Our target was a DUF2271 domain-containing protein from Chloroflexota.

Target sequence: MLRLTLYWQAQKEMEASYKVFTHLLDENSRLWGQKDDIPCKGRHPTTEWLPGEVVVDEYEIAVKPDAPSGEYVLEVGMYDAATGERLPVYINGQRSPGDRVLLEPSIVVKRQGEG

Starting nanobody, numbered sequentially along the chain: QVQLQESGGGLVQAGDSLRLSCAASGRTFDLPIMGWFRQAPGKEREFVAASARSTFYADSVKGRFTISRNNAKNTVYLQMNSLKPEDTAVYYCVAADILDPDGDLVPPSLAYWGQGTQVTVSS

Computed backbone of the complex, before any changes:
């Protein structure tokens, strides 16, 4: 079980309600853990965020029990659940490939029974 | 947008080999995964093989099929050896950003599909 706390700050009012995606990926971009939700466990949709407001958003991400030992990365972002389209992401002014934030440091997963 | 074009399908006999090709064109965004799925009549689409940093195969094709990739041509290949009648299906090329370990797509993810190429293996 991974625990993740995200801090969001709205820069302006949003017209659409976005879901947050959280994906635990191996080096081959295979998904071994996921928790998607509307922020704050569904209680604080992005359409309700005020400019300048900081929203504290918590996730518990179950890791698949057969996940191989190794290094993983969490990717996070937002998407329109009706269309599946991700919200564009910019890091230091550059469009992030895949419209996601890759969290650092990477996560080391050890399989049960390996140690 | 990415467009995928499969080729190389056909009718063969059990034990034969076939090589499928899939050429990608369109925007320059590189997707980390290219691979193959197949769908037999009346069955759900199933994962066959994928190429990312490493290669992955469904158990039913392991040791018989080999996926390879030419990044300069944006082309992925599926070499199918020792074909069996149960390999009969429409084979679809896919380019994707994420797959789950069973080969399923998980929203929200980018996935582009070819139109499919028929492989028929007679006994």
């Amino acid at each position: 079980m991974l625990r993740l706390t995200l801090y969001w700050q709205a820069q302006k009012e949003m017209e659409a309600s976005y879901k947050v995606f959280t994906h635990l990926l191996d080096e081959n971009s295979r998904l071994w853990g996921q928790k998607d939700d509307i922020p704050c466990k569904g209680r604080h949709p992005t359409t309700e965020w005020l400019p300048g407001e900081v929203v504290v958003d918590e996730y518990e991400i179950a890791v698949k029990p057969d996940a191989p030992s190794g290094e993983y990365v969490l990717e996070v972002g937002m998407y329109d659940a009706a269309t599946g389209e991700r919200l564009p992401v910019y890091i230091n002014g550059q469009r992030s490939p895949g419209d996601r934030v890759l969290l650092e440091p990477s996560i080391v997963v050890k399989r049960q029974g390996e140690g | 947008q990415v467009q995928l074009q499969e080729s190389g399908g056909g009718l063969v006999q059990a034990g034969d080999s076939l090589r499928l090709s899939c050429a990608a064109s369109g925007r320059t965004f590189d997707l980390p995964i290219m691979g193959w799925f197949r769908q037999a009549p009346g069955k759900e689409r199933e994962f066959v093989a994928a190429s990312a940093r490493s290669t992955f195969y469904a158990d039913s094709v392991k040791g018989r099929f080999t996926i390879s990739r030419n990044n300069a041509k944006n082309t992925v290949y599926l070499q199918m050896n020792s074909l069996k009648p149960e390999d009969t299906a429409v084979y679809y090329c896919v380019a994707a950003d994420i797959l789950d370990p069973d080969g399923d797509l998980v929203p929200p993810s980018l996935a582009y599909w070819g139109q499919g190429t028929q492989v028929t293996v007679s006994s």

Every structure and outcome here came from a model's prediction, and none from an experiment.

## Step 1: P108F

We began in the binder's CDR3, where Pro108 rested against the target's Phe21 and Tyr79 and made a backbone hydrogen bond to Arg86. With P108F, predicted affinity slipped below that of the reference, our best design so far and at this point the starting one. The variant had no reliable placement, perhaps because the site lacked room for a phenyl ring. Proline stayed.

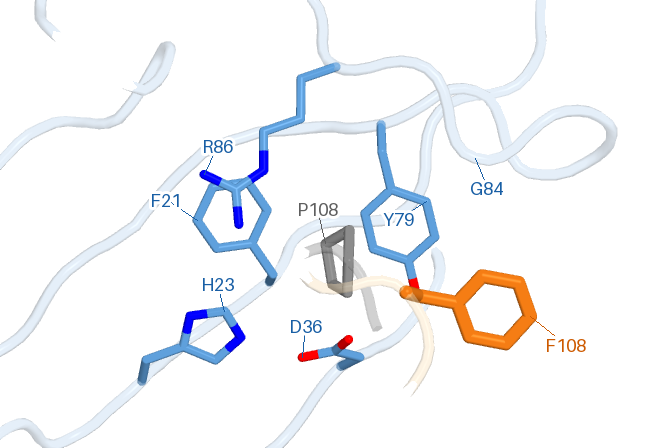
P108F, with the old side chain in gray, the new one in orange, and target residues including Phe21, Tyr79 and Arg86 in blue. Throughout, dashed lines are the polar contacts of just the one model drawn; the text counts only contacts that most of the models share.

## Step 2: P107T

Next door, the binder's Pro107 made a backbone hydrogen bond to the target's Gln34. After P107T, the complex was predicted to form more readily, and this became the reference. Threonine kept that bond and added hydrogen bonds to the target's His23, through the backbone, and to Asp36. Unlike proline, it offers a backbone NH and a hydroxyl, which probably suited these polar strand residues. Elsewhere, the binder's Asp102 gained a salt bridge to the target's Lys64.

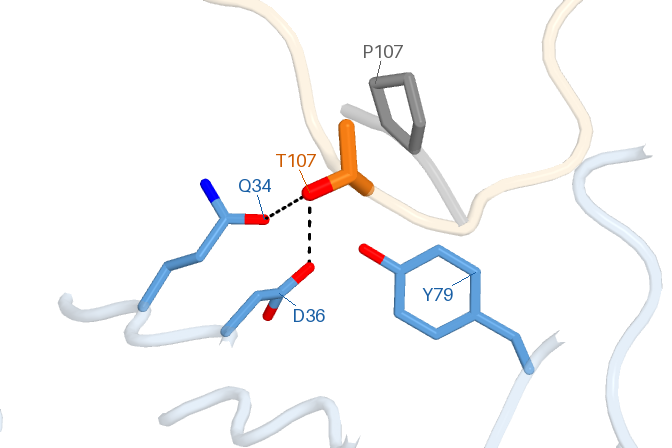
P107T beside the target's Gln34, Asp36 and Tyr79.

## Step 3: P108L

Back at the binder's Pro108, which lay against the target's Phe21, Tyr79 and Arg86, came leucine. P108L was predicted to be a strongly affinity-reducing change, and was dropped. The model could not place the binder with confidence. After phenylalanine, this suggested that a greasy side chain was no help here if it was bulky.

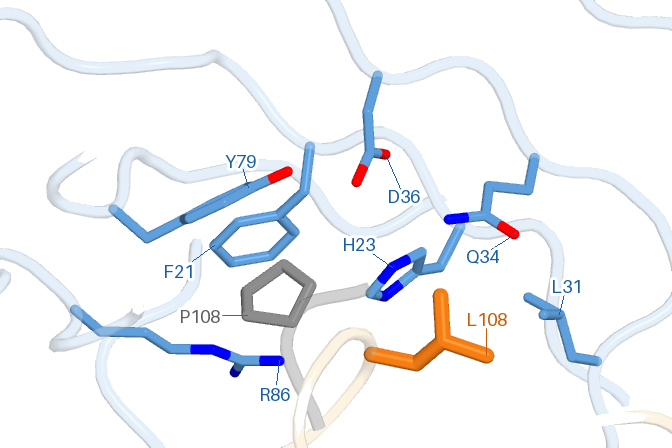
P108L among target residues including Phe21, Tyr79 and Arg86.

## Step 4: P108A

The same proline, with the same neighbors, then became alanine. With P108A, predicted affinity climbed, giving us a new reference. Alanine still touched the target's Phe21 and Tyr79 and kept the backbone bond to Arg86. The binder's Val106 now met the target's His23, and Thr107 nestled against Asp36, although the binder's Asp104 lost a salt bridge to Lys64. A small, less constrained residue may have let the loop settle closer.

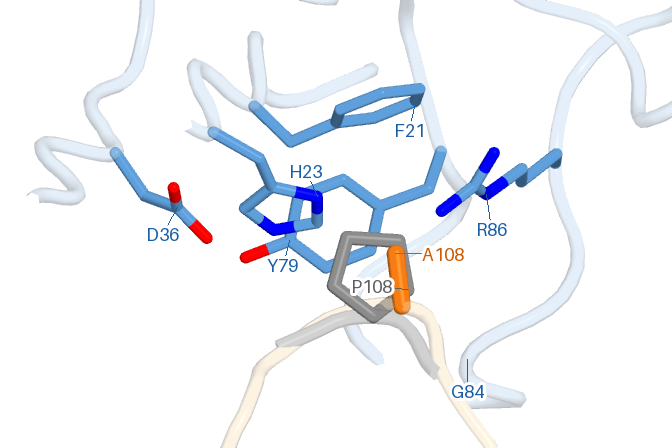
P108A with the target's Phe21, Tyr79 and Arg86.

## Step 5: D100M

The binder's Asp100, in CDR3, formed a salt bridge with the target's Lys64. After D100M, the complex was expected to form far less readily, so aspartate stayed. No trustworthy binding arrangement emerged. Methionine is uncharged, and losing the ion pair was a likely cause.

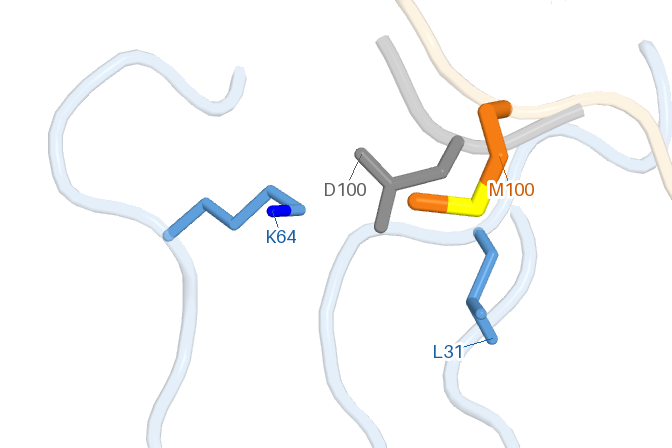
D100M near the target's Leu31 and Lys64.

## Step 6: I98V

Ile98 of the binder's CDR3 leaned on the target's His23 and Leu25. I98V was computed to be a strongly affinity-reducing change, and we kept isoleucine. Valine touched the target's Leu25 and Leu31 but missed His23, as did the binder's Val106. Being one carbon shorter, it probably left this patch underfilled.

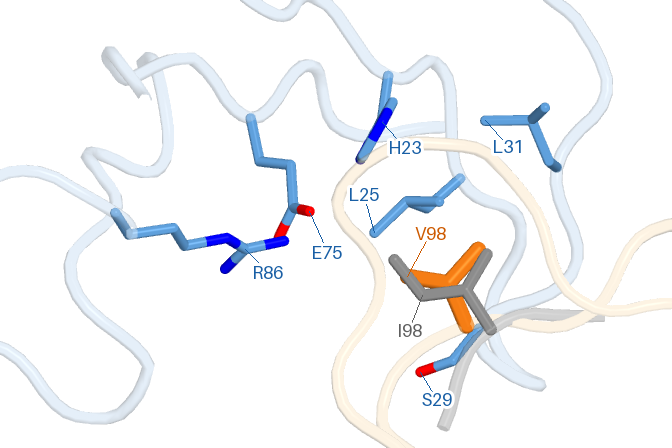
I98V with the target's His23, Leu25 and Leu31.

## Step 7: D104F

The binder's Asp104, also in CDR3, only grazed the target's Lys64. With D104F, predicted affinity fell steeply, and the reference stood. The model found no convincing placement. So faint a contact hardly explained this, though aspartate may have supported the loop's shape or its attraction to the lysine.

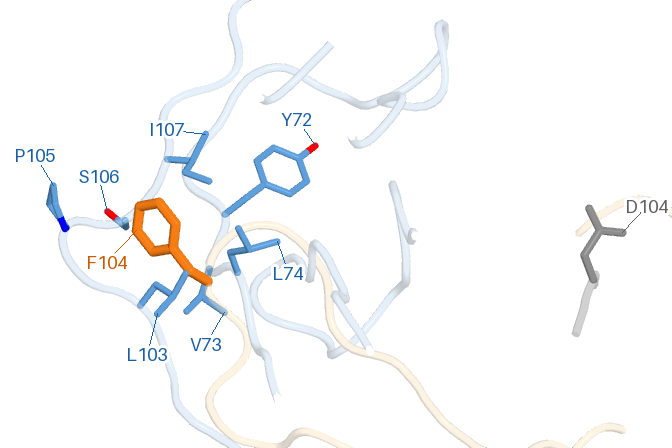
The D104F variant laid onto the earlier design's pose, with target residues including Tyr72, Val73, Leu74 and Leu103.

## Step 8: R53K

Over in CDR2, the binder's Arg53 made a backbone hydrogen bond to the target's Asn28. After R53K, the complex was predicted to form about as readily, and arginine was retained. Lysine merely brushed the target's Glu27 and Asn28. Keeping a positive charge near that glutamate may have been enough.

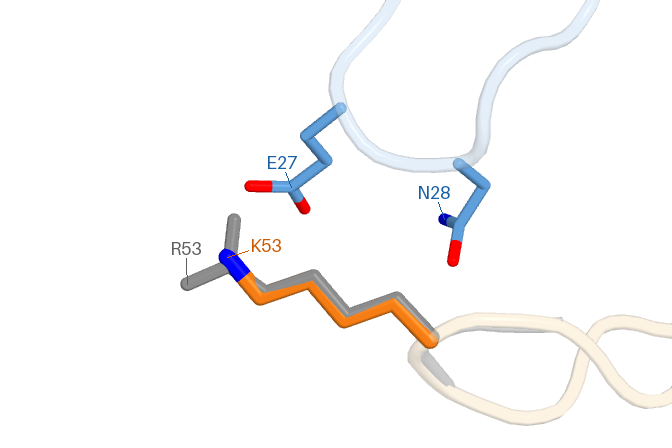
R53K beside the target's Glu27 and Asn28.

## Step 9: I98H

We returned to the binder's Ile98, set against the target's His23 and Leu25. I98H was modelled as a strongly affinity-reducing change, and was discarded. The binder's position became uncertain. A flat, polar ring was probably a poor substitute for a branched hydrocarbon against the leucine.

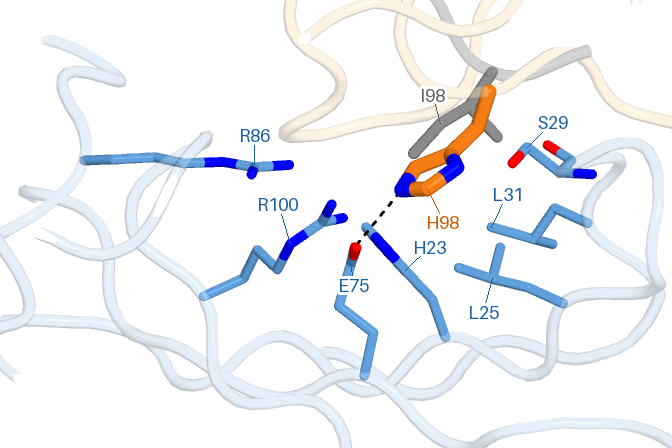
I98H among target residues including His23, Leu25 and Leu31.

## Step 10: L99I and A108P

The binder's Leu99, in CDR3, made backbone-to-backbone hydrogen bonds with the target's Ser29 and Leu31, while Ala108 touched Phe21, Tyr79 and Arg86. With L99I and A108P together, predicted affinity dropped sharply, and neither was kept.

Both positions held on to their contacts. However, the binder's Thr107 lost a hydrogen bond to the target's Gln34 and its snug fit against Asp36, and Val106 left His23. Restoring proline undid step 4 and likely explained part of the drop, but isoleucine was never tested alone.

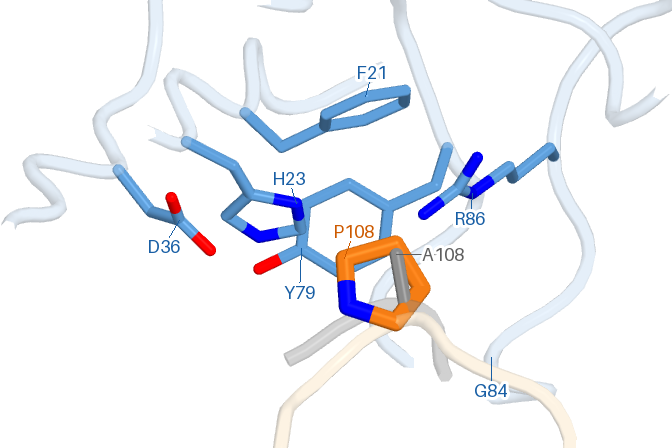
A108P with the target's Phe21, Tyr79 and Arg86.

## Step 11: R53L

The binder's Arg53, bonded through the backbone to the target's Asn28, next became leucine. After R53L, the complex was expected to form far less readily, so the reference held. No dependable placement was found. Since lysine had been tolerated, this position seemed to need a long, positive side chain near the target's Glu27.

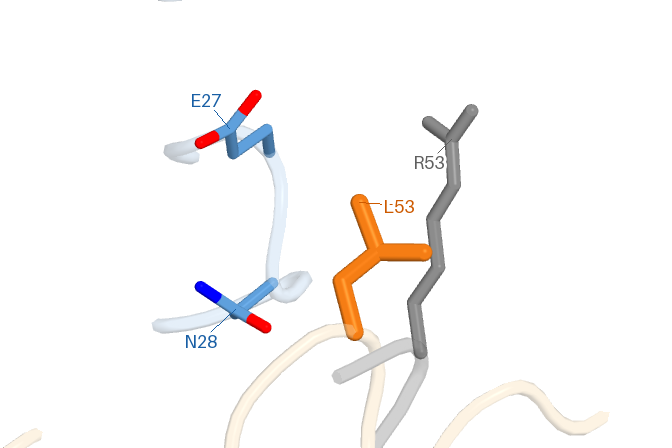
R53L beside the target's Glu27 and Asn28.

## Step 12: D102E

Asp102 of the binder's CDR3 paired with the target's Lys64 while sitting close to its negatively charged Asp66. D102E was predicted to be a strongly affinity-reducing change, and was set aside. The model could not settle on a complex. The charge was unchanged, so the extra length may have spoiled the salt bridge or increased repulsion from Asp66.

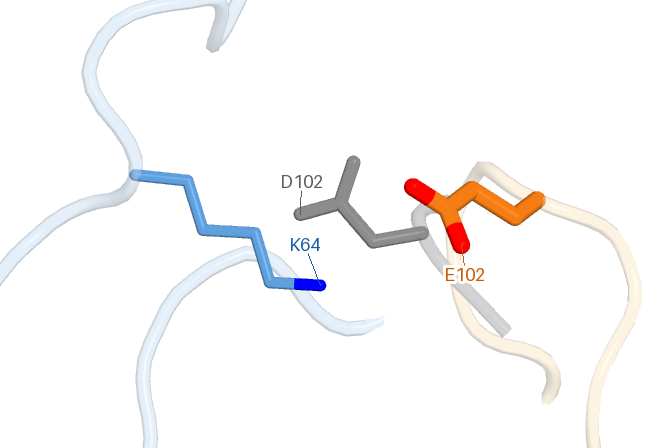
D102E near the target's Lys64.

## Step 13: L99A

The binder's Leu99 held the target's Ser29 and Leu31 through main-chain hydrogen bonds. With L99A, predicted affinity plunged, and leucine stayed. The variant had no reliable position on the target. Alanine can make the same backbone bonds, so the contacts left this unexplained; perhaps leucine braced the loop.

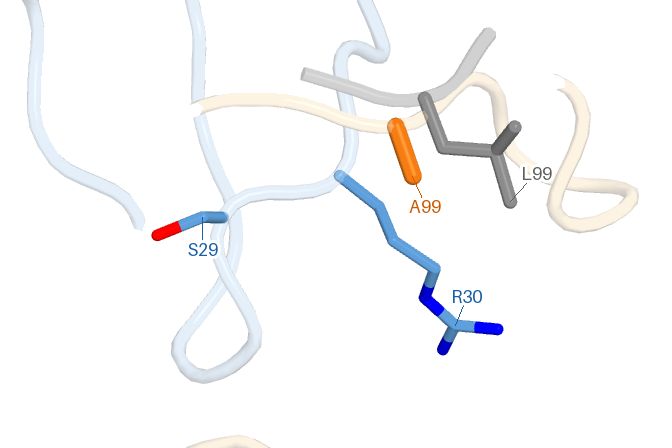
L99A beside the target's Ser29 and Arg30.

## Step 14: I98L and D100N

This step paired I98L, where the binder met the target's His23 and Leu25, with D100N, at the salt bridge to Lys64. The complex was predicted to form far less readily, and both mutations were dropped. Its arrangement could not be established with confidence. One mutation moved a branch point and the other removed a charge, and either could have been responsible.

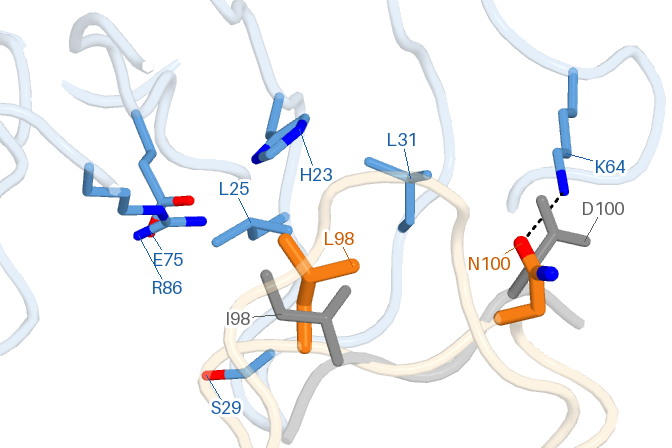
I98L and D100N with target residues including His23, Leu25 and Lys64.

## Step 15: F56W and L110K

In the binder's CDR2, Phe56 lay against the target's Asn28 and Arg30, while Leu110 in CDR3 had no consistent target contact. Together, F56W and L110K were predicted to be an affinity-enhancing change, and the variant became the reference.

Tryptophan met the same two residues, and lysine likewise found no lasting partner. The binder's Asp104 regained its salt bridge to the target's Lys64, while Val106 lost touch with His23. A broader ring may have covered Arg30 better, or lysine may have acted through the loop's shape; the pair did not let us assign credit.

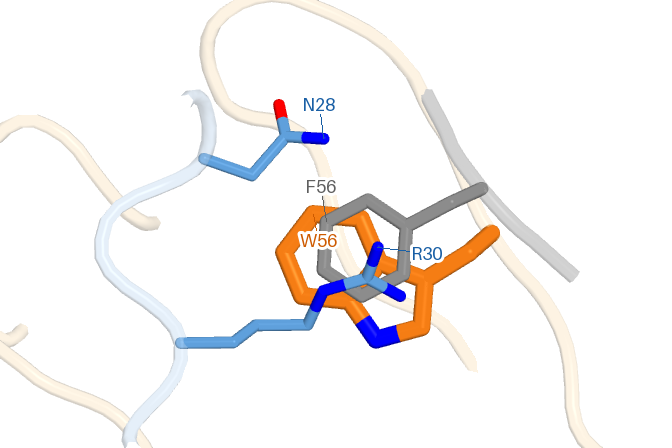
F56W against the target's Asn28 and Arg30.

## Step 16: D100H

On this background we revisited the binder's Asp100 and its salt bridge to the target's Lys64. With D100H, predicted affinity declined, and aspartate remained. Histidine rested on the target's Leu31 instead, and the binder's Asp102 also lost its bridge to Lys64. The binder's Thr107 gained contact with the target's Tyr79, but that apparently could not offset the lost ion pairs.

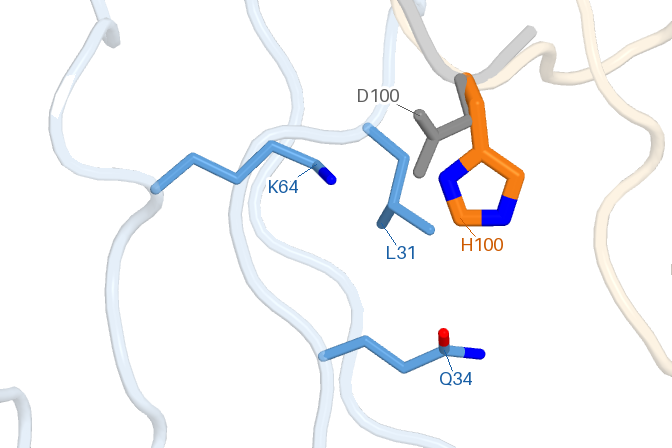
D100H with the target's Leu31, Gln34 and Lys64.

## Step 17: I98V and D100H

Here I98V altered the binder residue touching the target's His23, Leu25 and Leu31, and D100H again replaced a partner of Lys64. The complex was expected to form less readily, and the reference was unchanged.

Valine missed His23, histidine only skimmed its neighbors, and the binder's Asp102 and Asp104 both lost their bridges to Lys64. New contacts from the binder's Phe29 and Asp30 to the target's Pro97 seemingly did not compensate. Each mutation had also been unfavorable alone.

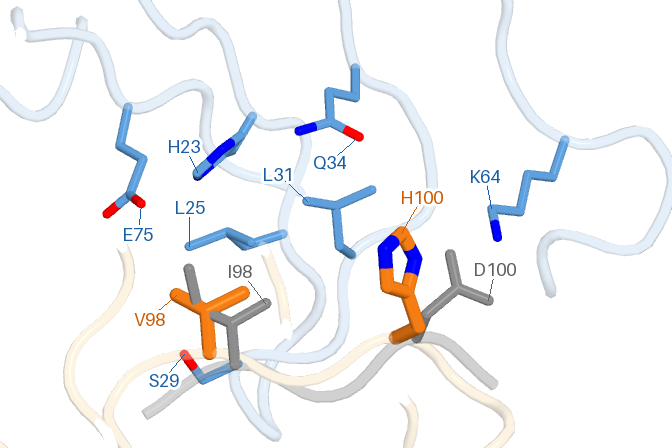
I98V and D100H among target residues including His23, Leu25, Leu31 and Lys64.

## What the target wanted

The best design came from step 15 and carried F56W, P107T, P108A and L110K. It was predicted to bind far better than the starting nanobody, with a confidently modelled interface.

Final sequence: QVQLQESGGGLVQAGDSLRLSCAASGRTFDLPIMGWFRQAPGKEREFVAASARSTWYADSVKGRFTISRNNAKNTVYLQMNSLKPEDTAVYYCVAADILDPDGDLVTASKAYWGQGTQVTVSS

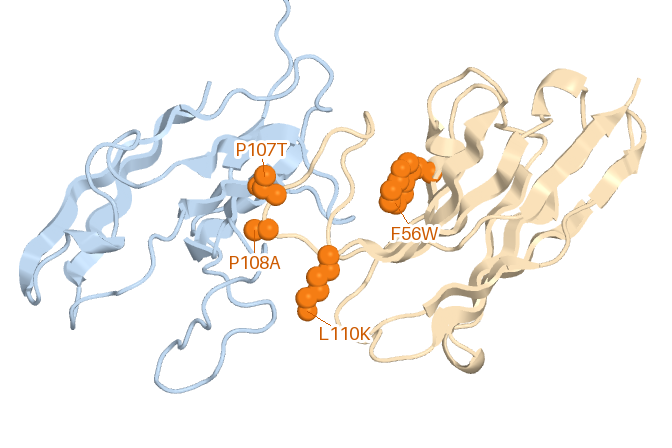
The final complex, with the target in pale blue, the binder in pale orange, and side chains that differ from the start as orange spheres.

The predictions favored a binder whose CDR3 carried most of the interface. That meant isoleucine at 98 against the target's His23, Leu25 and Leu31, and leucine at 99, its backbone paired with Ser29 and Leu31. It meant aspartates at 100, 102 and 104 around the target's Lys64. It also meant threonine at 107, hydrogen bonding to the target's His23, Gln34 and Asp36, and a small alanine at 108 against Phe21 and Tyr79.

In CDR2, they favored a positive side chain at 53 near the target's Glu27, and an aromatic ring at 56 over Asn28 and Arg30, with tryptophan's advantage seen only alongside Lys110.

They argued against bulk at 108, proline at 107 or 108, leucine at 53, shortening 98 or 99, a polar ring at 98, and neutralizing the aspartates at 100 or 104. Even lengthening Asp102 by a single carbon was predicted to cost a great deal.